# Designing an antibody against the OTU domain of OTU1

The target is the OTU domain of zebrafish ubiquitin thioesterase OTU1, an enzyme that removes ubiquitin from other proteins. The site spans several helices and an adjoining loop, with acidic side chains beside a hydrophobic patch.

Target sequence: VERRVVPADNSCLFTSVNYVMEGGVYDPACASEMRGLIAQIVASDPTAYSEAVLGKTNEEYCTWIRRDDTWGGAIEVSILSKFYQCEICVVDTQTVRVDRFGEDAGYTKRVLLIYDGIHYDPLQKV

Starting antibody Fv: VH: QVQLVQSGAEVKKPGASVKVSCKGSGYDFTTHSIHWVRQAPGQRLEWIGEIDPDDGETRYNQKFKGRVTLTVDISASTAYMELSSLRSEDTAVYYCARWVHNKLAPGIWGQGTLVTVSS VL: DVVMTQSPLSLPVTPGEPASISCRSSQSLLSGIGVIGLNWYLQKPGQSPQLLIYGADIRRSGVPDRFSGSGSGTDFTLKISRVEAEDVGVYYCMQSYSSPYTFGQGTKVEIK

This is the structural model for those sequences.
């Protein structure tokens, strides 16, 4: 695999996921769409996305994630794994661990991201 | 730039077949299904079917099953739609489309291919 | 098959005025993961359809913010807050919830 560097901004998780899912294309405009998609999914199931899970009310979280200055994390990766029906593996260079989202769901496709504690980049198979 | 470019217009007689090509560029062709949609003059859009380039699996609108065949050539990054036993009501613009966000909506469309069926 | 019904089918507009297009589906378009399979397109004369809005209310990047979508279940609305001359064409709703994927009849928007 090879790392494909995306700009280090507040939306790098979303642009990295978009890169691996949408045909290997960096699209900086995609982040606002993906934030909207996540907010729609979170709003649709307040029982699954409760204050206990989110750390804030469902409504507050939806407003929060739509802002372009917020960072996506594990909740967003988990949601995107279900949405794309694809295992997302995050290679954490700080802990030398691989976090696998959706590993038990029976998905036949897998994508990889690399994470350094602050920044996400996509990993592309060569 | 992500693009889908289709083959040129065709004129056919009733009973013939037509094969329309759709070449993808600017992305990994195997990552998204190619969908086919048609629009007869003055009519609404009508979904024909889809093919997954990765494994060749197809799904067809039952209206066209038995007359339509979808195929891909991965090495050419090209999908094909063949429609057989043509009738005059098959006169339409045929589009290929790629969905965005993996099945949310068709967001990238070819330019369309006019197929005219007349005697 | 899911039937998509648009109204009005013809919508003459004056530039600068708002416009509203309604779409109704014969069944709910809400998926099990919480995404709504309702999309809006504009087809300008001689062109391929352009995706404006998907998921009922998510605006595609590059689409002007005067376009907005709303609705849930079976009733959906596309609004143009201030119509411009470039907005003429035929607007379609489309469901992507269940194959065969189906489109509404279209709403022709034209300058009066």
């Amino acid at each position: 695999v090879e790392r494909r560097v995306v700009p280090a901004d507040n939306s790098c998780l979303f642009t990295s996921v978009n890169y691996v899912m949408e045909g290997g294309v960096y699209d900086p405009a995609c982040a606002s769409e993906m934030r909207g998609l996540i907010a729609q999914i979170v709003a649709s199931d307040p029982t699954a996305y409760s204050e206990a899970v989110l750390g804030k009310t469902n409504e507050e979280y939806c407003t929060w994630i739509r802002r372009d200055d917020t960072w996506g994390g594990a909740i967003e990766v988990s949601i995107l794994s279900k949405f794309y029906q694809c295992e997302i593996c995050v290679v954490d260079t700080q802990t030398v661990r691989v976090d696998r989202f959706g590993e038990d769901a029976g998905y036949t496709k897998r994508v990889l991201l690399i994470y350094d504690g602050i920044h996400y980049d996509p990993l592309q198979k060569v | 730039q992500v693009q889908l470019v289709q083959s040129g217009a065709e004129v056919k007689k009733p009973g013939a077949s037509v094969k329309v090509s759709c070449k993808g560029s600017g992305y990994d062709f195997t990552t998204h299904s190619i969908h086919w949609v048609r629009q007869a003059p003055g009519q609404r859009l009508e979904w024909i079917g889809e093919i997954d380039p990765d494994d060749g699996e197809t799904r067809y609108n039952q209206k066209f099953k038995g007359r339509v065949t979808l195929t891909v050539d991965i090495s050419a990054s090209t999908a094909y739609m063949e429609l057989s036993s043509l009738r005059s009501e098959d006169t339409a613009v045929y589009y290929c489309a790629r969905w965005v966000h993996n099945k949310l909506a068709p967001g990238i469309w070819g330019q369309g291919t006019l197929v005219t069926v007349s005697s | 098959d899911v039937v998509m019904t648009q109204s009005p089918l013809s919508l003459p507009v004056t530039p600068g005025e708002p416009a509203s297009i309604s779409c109704r589906s014969s069944q709910s378009l809400l998926s099990g993961i919480g995404v709504i399979g309702l999309n809006w397109y504009l087809q300008k004369p001689g062109q391929s359809p352009q995706l404006l809005i998907y998921g009922a209310d998510i605006r595609r990047s590059g689409v002007p913010d005067r376009f907005s979508g709303s609705g849930s279940g079976t009733d959906f609305t596309l609004k143009i807050s201030r119509v411009e001359a470039e907005d003429v064409g035929v607007y379609y709703c489309m469901q992507s919830y269940s194959s065969p994927y189906t489109f509404g009849q279209g709403t022709k928007v034209e300058i009066k």

Numbering is sequential along each chain and follows no antibody scheme. Binder residues are marked heavy or light, and all others belong to the target. Structures and outcomes alike are computed predictions, so real binding may differ. Each candidate is compared with the baseline, the best design so far.

## Heavy-chain loops around target Glu22

Problem: Would you expect heavy D54E/H101K to destabilise the complex?

Solution: No, its predicted stability stays about the same. Heavy Lys101 gives up histidine's hydrogen bonds to Glu33 and Tyr84 but gains one to Asn18, while keeping the backbone bond to Glu22 and the contact with Phe83. Heavy Glu54 only grazes Lys109. The starting design remains the baseline.

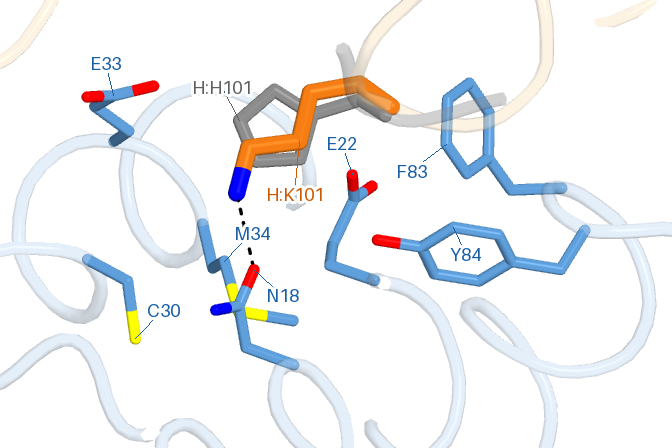
Heavy H101K near Asn18, Glu33 and Tyr84, with the old side chain gray, the new one orange and target residues blue. The close-ups each come from a single predicted structure, whose polar contacts are dashed; the description keeps to bonds found in a majority of the models.

Problem: Does heavy G26M/H101I with light G34S push affinity up or down?

Solution: Down, by prediction. Heavy Ile101 cannot make histidine's side-chain hydrogen bonds to Glu33 and Tyr84. Light Ser34 loses glycine's faint contacts, and neighbouring light Val35 leaves Ile41 and Phe83. Heavy Met26, like glycine, merely brushes Val25. Either the polar or the hydrophobic losses could be responsible.

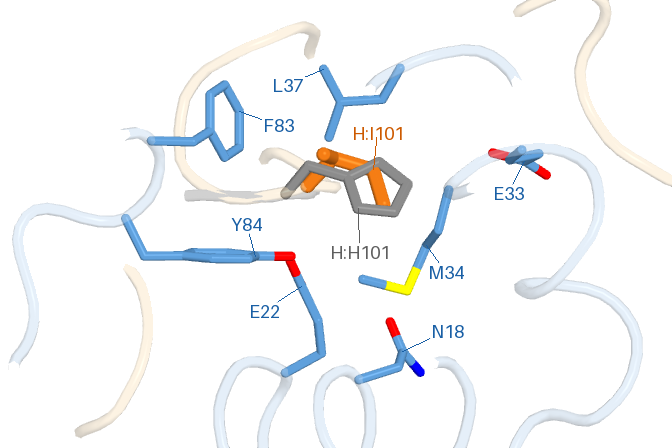
Heavy H101I beside target Glu22, Glu33, Phe83 and Tyr84.

Problem: Before heavy Y27T goes on the order sheet, does it hurt binding?

Solution: No, it is predicted to be essentially neutral. The smaller threonine loses tyrosine's contact with Gly23, heavy Asp28 also releases Gly23, and heavy Arg98 loses its salt bridge to Glu22. New Glu22 contacts from heavy Thr31, His101 and Asn102 may compensate.

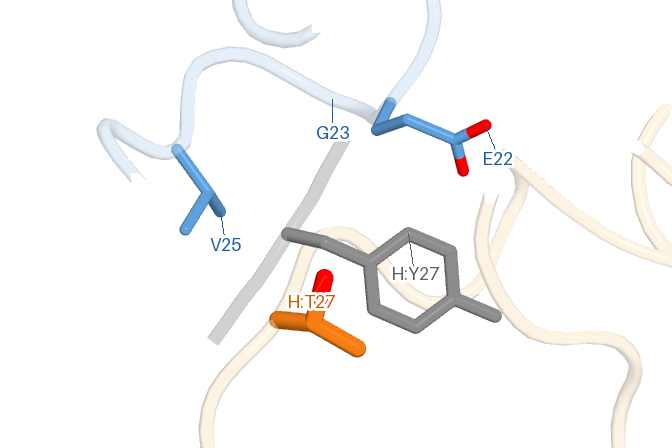
Heavy Y27T beside target Glu22, Gly23 and Val25.

Problem: Is heavy H32P/L104Q with light I33V likely to hurt the interaction?

Solution: No, the modelled interaction stays much the same. Heavy Pro32 rests against Glu22 without histidine's hydrogen bond, heavy Gln104 keeps Phe83 but loses Leu37, and light residue 33 moves from Phe83 to Ile41. A new salt bridge between heavy Asp52 and Lys109 may offset the losses.

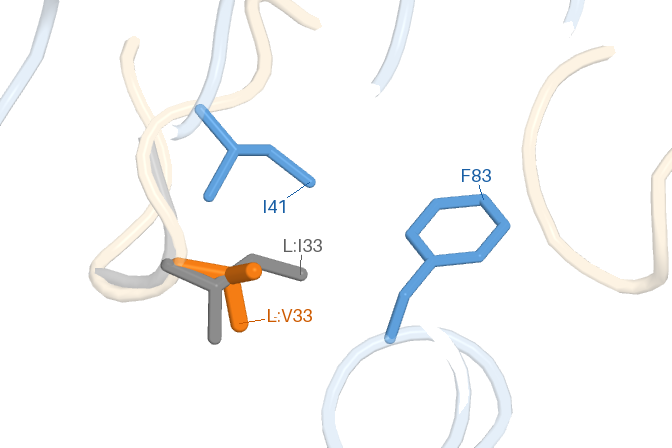
Light I33V with target Ile41 and Phe83.

Problem: Would heavy N102R hurt how this binder sticks to the target?

Solution: No, it is expected to help slightly. Asparagine lies against Tyr84. The longer arginine keeps that contact, reaches Met21 and hydrogen-bonds to its backbone, while its own backbone bonds to Glu22. The nearby positive charge of Lys109 may limit the gain. This candidate becomes the baseline.

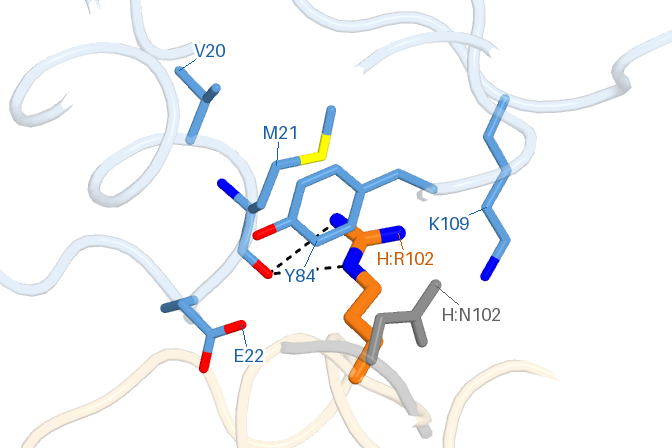
Heavy N102R among target Met21, Glu22, Tyr84 and Lys109.

## The hydrophobic patch and its polar border

Problem: Would you expect light V35R to destabilise the complex?

Solution: Yes, it is predicted to be greatly destabilised. Light Val35 sits against Leu37, Ile41 and Phe83, a hydrophobic patch that probably accommodates a long, charged side chain poorly. The arginine cannot be placed reliably, so this reasoning rests on the old contacts alone.

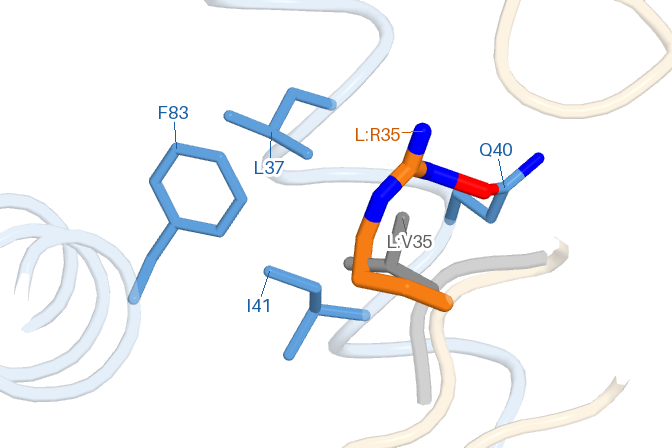
Light V35R near target Leu37, Gln40, Ile41 and Phe83.

Problem: In your opinion, does heavy G26I/L104N move affinity up or down?

Solution: Predicted affinity goes down. Heavy Asn104 retains Phe83 but loses leucine's contact with Leu37. Heavy Ile26 makes no lasting contact, and nearby heavy Asp28 loses its backbone bond to Gly23. Both losses have also appeared in neutral candidates, so neither clearly explains the decline.

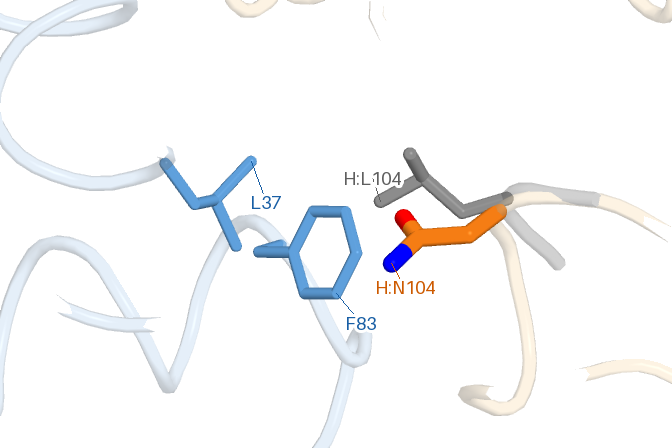
Heavy L104N with target Leu37 and Phe83.

Problem: Before heavy R102Y is ordered, does it hurt binding?

Solution: Yes, computed binding suffers. Tyrosine meets Glu22, Cys30, Glu33, Met34 and Phe83 and hydrogen-bonds to Glu33, but abandons arginine's contacts with Met21 and Tyr84. Heavy His101 also loses Phe83 and its hydrogen bond to Tyr84. The ring may gain its place at its neighbour's expense, and arginine stays in the baseline.

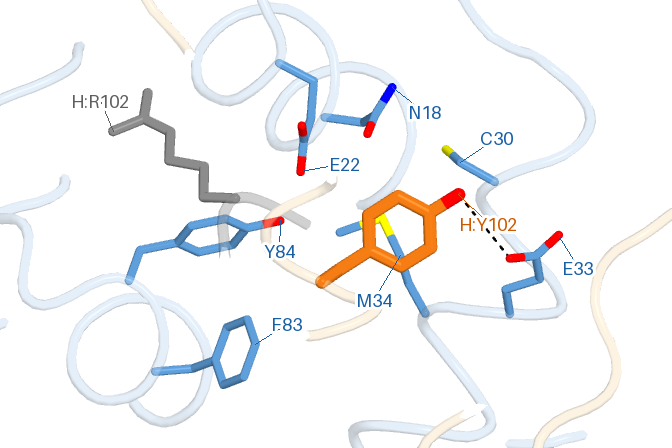
Heavy R102Y near target Cys30, Glu33, Met34 and Phe83, with the old binder laid onto the new pose.

Problem: Could you say whether heavy H32P/H101K is likely to hurt the interaction?

Solution: The predicted interaction hardly changes. Heavy Lys101 exchanges histidine's hydrogen bond to Tyr84 for one to the Met21 backbone. Glu22 loses its hydrogen bond from heavy residue 32 and its salt bridge with heavy Arg98. New salt bridges, from heavy Asp52 to Lys109 and heavy Asp54 to Lys125, may balance this.

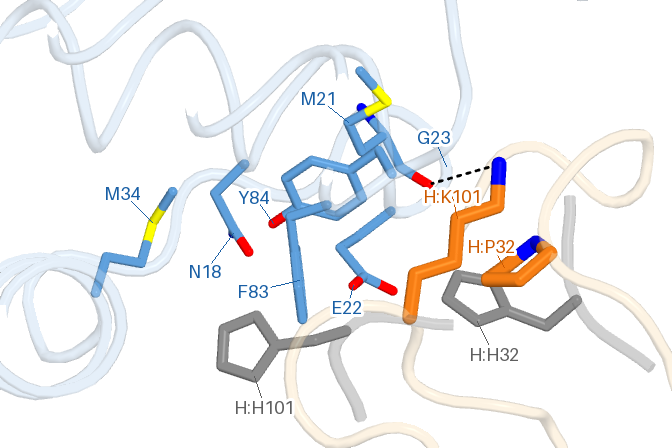
Heavy H32P/H101K around target Met21, Glu22 and Tyr84.

Problem: Would heavy R98N with light V35Y weaken the binder's hold?

Solution: Yes, it is predicted to hurt. Heavy Asn98 loses the salt bridge to Glu22, while bulky light Tyr35 keeps Leu37 and Phe83 but loses Ile41. That salt bridge has disappeared before without penalty, which casts some suspicion on the tyrosine, but the two mutations are not tested separately.

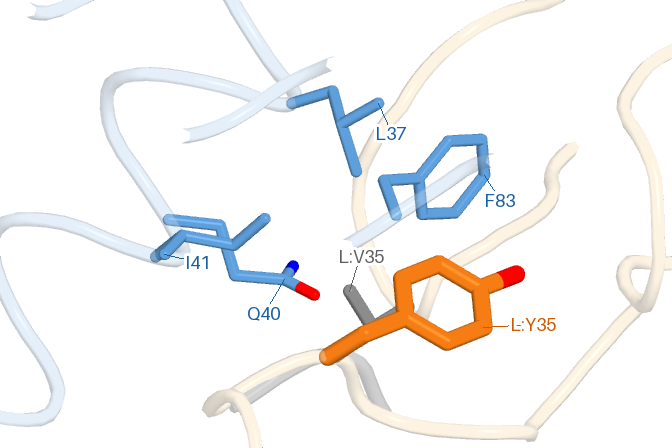
Light V35Y beside target Leu37, Ile41 and Phe83.

## The Gln40 helix and the rim of the site

Problem: Would you expect light D57Y to destabilise the complex?

Solution: No, computed stability is about the same. Aspartate's hydrogen bond to Gln40 gives way to a glancing contact, and light Val35 loses Leu37, while heavy Lys103 gains a hydrogen bond to Gln85. The original bond seems dispensable or replaceable.

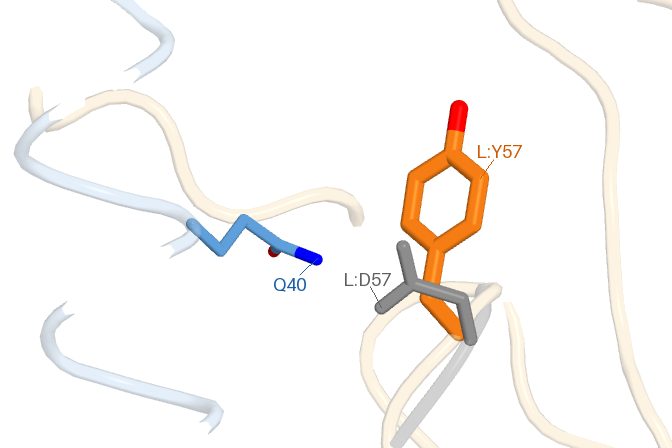
Light D57Y next to target Gln40.

Problem: Which way does light G55V/I58Y push affinity?

Solution: Far down, by prediction. Light Val55 preserves the backbone bond to Gln40. Light Tyr58 leaves isoleucine's partner Leu37 and bonds to the Ser32 backbone, while heavy His101 loses Phe83 and its bond to Tyr84. The branched valine or the large ring may disturb the fit, though the contacts do not explain so large a drop.

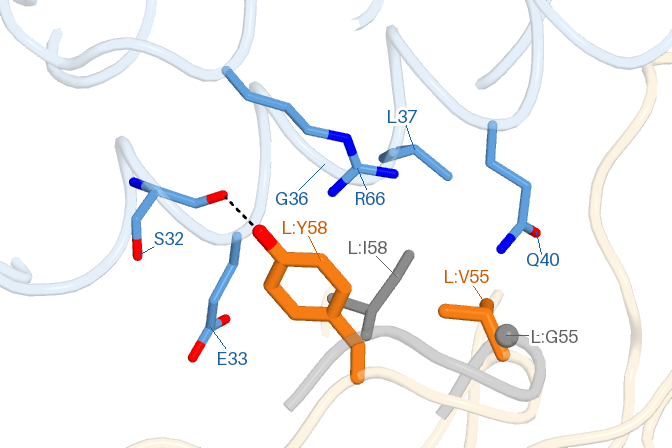
Light G55V/I58Y along target Ser32, Glu33, Leu37 and Gln40.

Problem: Before heavy H32P goes on the order sheet by itself, does it hurt binding?

Solution: No, the prediction is essentially neutral. Histidine's hydrogen bond and packing with Glu22 shrink to a slight touch, while heavy Thr31 meets Met21 and heavy Asp52 pairs with Lys109. This single mutation suggests that the baseline does not depend on heavy His32.

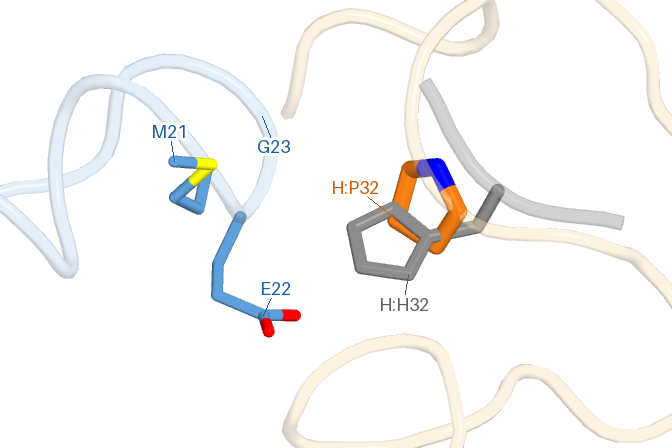
Heavy H32P beside target Met21, Glu22 and Gly23.

Problem: Is light I33W/I36D likely to harm the interaction?

Solution: No, it is expected to stay about the same. Light Trp33 keeps Lys82 and Phe83 and extends to Gln85, whereas light Asp36 loses the backbone bond and packing with Gln40. Gains and losses may cancel, and the baseline still carries only heavy N102R.

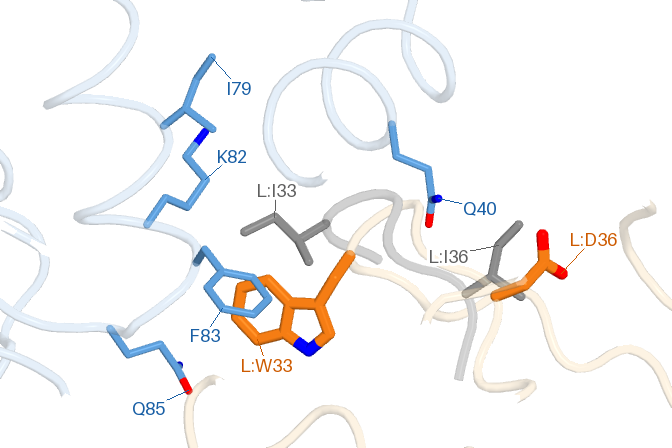
Light I33W/I36D with target Gln40, Lys82, Phe83 and Gln85.

Problem: Would heavy G26R with light G55H hurt how the binder sticks?

Solution: No, it is predicted to help. Light His55 keeps glycine's backbone bond to Gln40 and adds a ring against Phe83. Heavy Arg26 has no stable target contact. Meanwhile heavy Arg102 trades its bond to Met21 for a hydrogen bond to Asn18 and a salt bridge with Asp27. The histidine offers the more direct explanation, but its effect is not isolated. Both mutations enter the baseline.

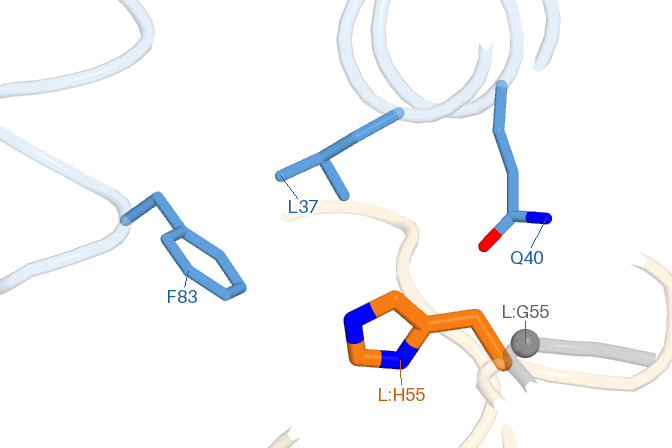
Light G55H among target Leu37, Gln40 and Phe83.

## Around target Glu33, Phe83 and Tyr84

Problem: Would you expect light I33L/Y54K to destabilise the complex?

Solution: Yes, the predicted loss is large. Light Leu33 keeps Lys82 and Phe83 and adds Ile41. In the framework, light Lys54 replaces tyrosine's hydrogen bond to Glu33 with a salt bridge. Both look reasonable locally, yet heavy His101 loses Glu22 and heavy Arg102 loses its bond to Asn18. Perhaps the tyrosine helps position the wider interface, although either mutation could contribute.

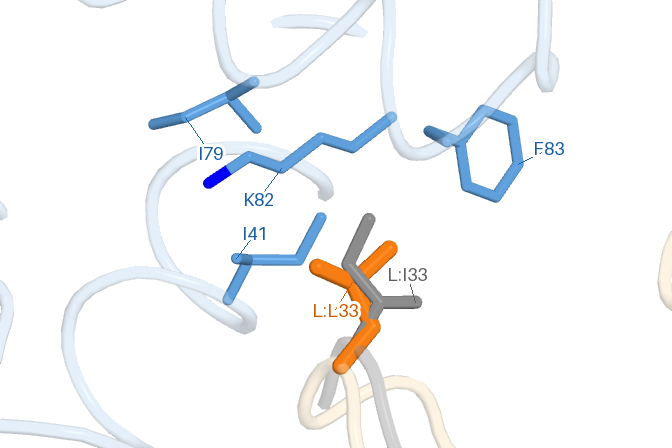
Light I33L near target Ile41, Lys82 and Phe83.

Problem: Does heavy H32N/H101K/L104Q send affinity up or down?

Solution: Up, by a large predicted margin. Heavy Asn32 hydrogen-bonds to Glu22, which the baseline's histidine only rests against. Heavy Lys101 adds a bond to the Met21 backbone while keeping Tyr84 and the backbone bond to Glu22. Heavy Gln104 contacts Phe83 as leucine does. Extra hydrogen-bond donors plausibly suit this oxygen-rich stretch of the target. Heavy H101K and L104Q both appear in earlier neutral candidates, so the gain may depend on the asparagine, the combination or the changed baseline. All three are carried forward.

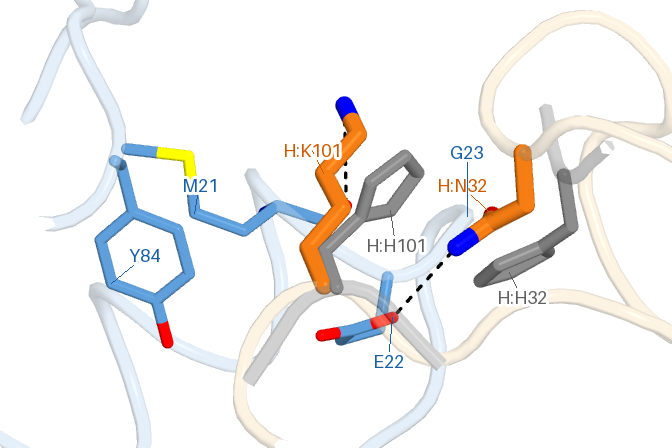
Heavy H32N/H101K around target Met21, Glu22, Gly23 and Tyr84.

Problem: Before heavy D54E with light I33V is ordered, does it hurt binding?

Solution: No, computed binding is essentially unchanged. Heavy Glu54 preserves aspartate's salt bridge with Lys109, and the shorter light Val33 keeps Ile41 and Lys82 while losing Phe83. These conservative mutations appear tolerated but are not adopted.

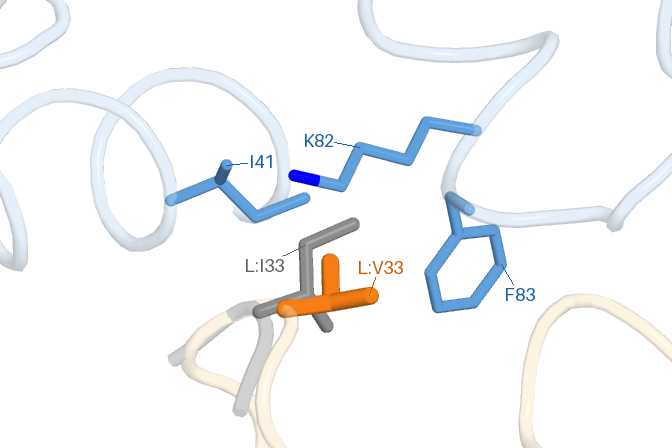
Light I33V beside target Ile41, Lys82 and Phe83.

## The whole interface

The best design carries heavy G26R/H32N/H101K/N102R/L104Q and light G55H. It is predicted to bind far better than the starting antibody, and its interface is modelled with confidence.

Final sequence: VH: QVQLVQSGAEVKKPGASVKVSCKGSRYDFTTNSIHWVRQAPGQRLEWIGEIDPDDGETRYNQKFKGRVTLTVDISASTAYMELSSLRSEDTAVYYCARWVKRKQAPGIWGQGTLVTVSS VL: DVVMTQSPLSLPVTPGEPASISCRSSQSLLSGIGVIGLNWYLQKPGQSPQLLIYHADIRRSGVPDRFSGSGSGTDFTLKISRVEAEDVGVYYCMQSYSSPYTFGQGTKVEIK

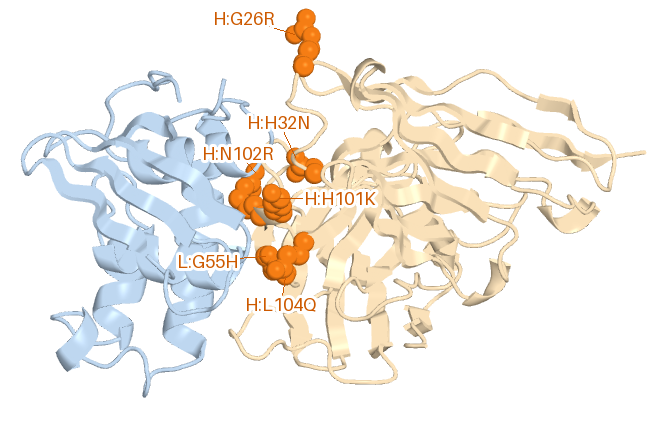
The final complex, with the target pale blue, the binder pale orange and side chains that differ from the start as orange spheres.

On the polar side of the site, the predictions favour hydrogen-bond donors and positive charge. Heavy Asn32, Arg98 and Lys101 surround Glu22, while heavy Arg102 bonds to Asn18 and forms salt bridges with Asp27 and Glu33. Only that last arginine shows a benefit in isolation, and it is slight. At the rim, either acidic side chain at heavy position 54 can pair with Lys109.

On the hydrophobic side, they favour compact, nonpolar light Val35 against Ile41 and Phe83, with light His55 and heavy Gln104 also meeting Phe83. Light position 33 appears to accept hydrophobic side chains of different sizes. Light Tyr54 and Ile58 are best retained along the Glu33 helix, although each is only changed alongside another mutation.

The predictions argue most directly against arginine at light position 35 and tyrosine at heavy position 102. Combined mutations also suggest caution with a nonpolar side chain at heavy position 101, tyrosine at light position 35 or 58, valine at light position 55 and lysine at light position 54. A new salt bridge or a larger contact surface is not enough for a predicted gain, so each should be weighed against what the rest of the interface loses.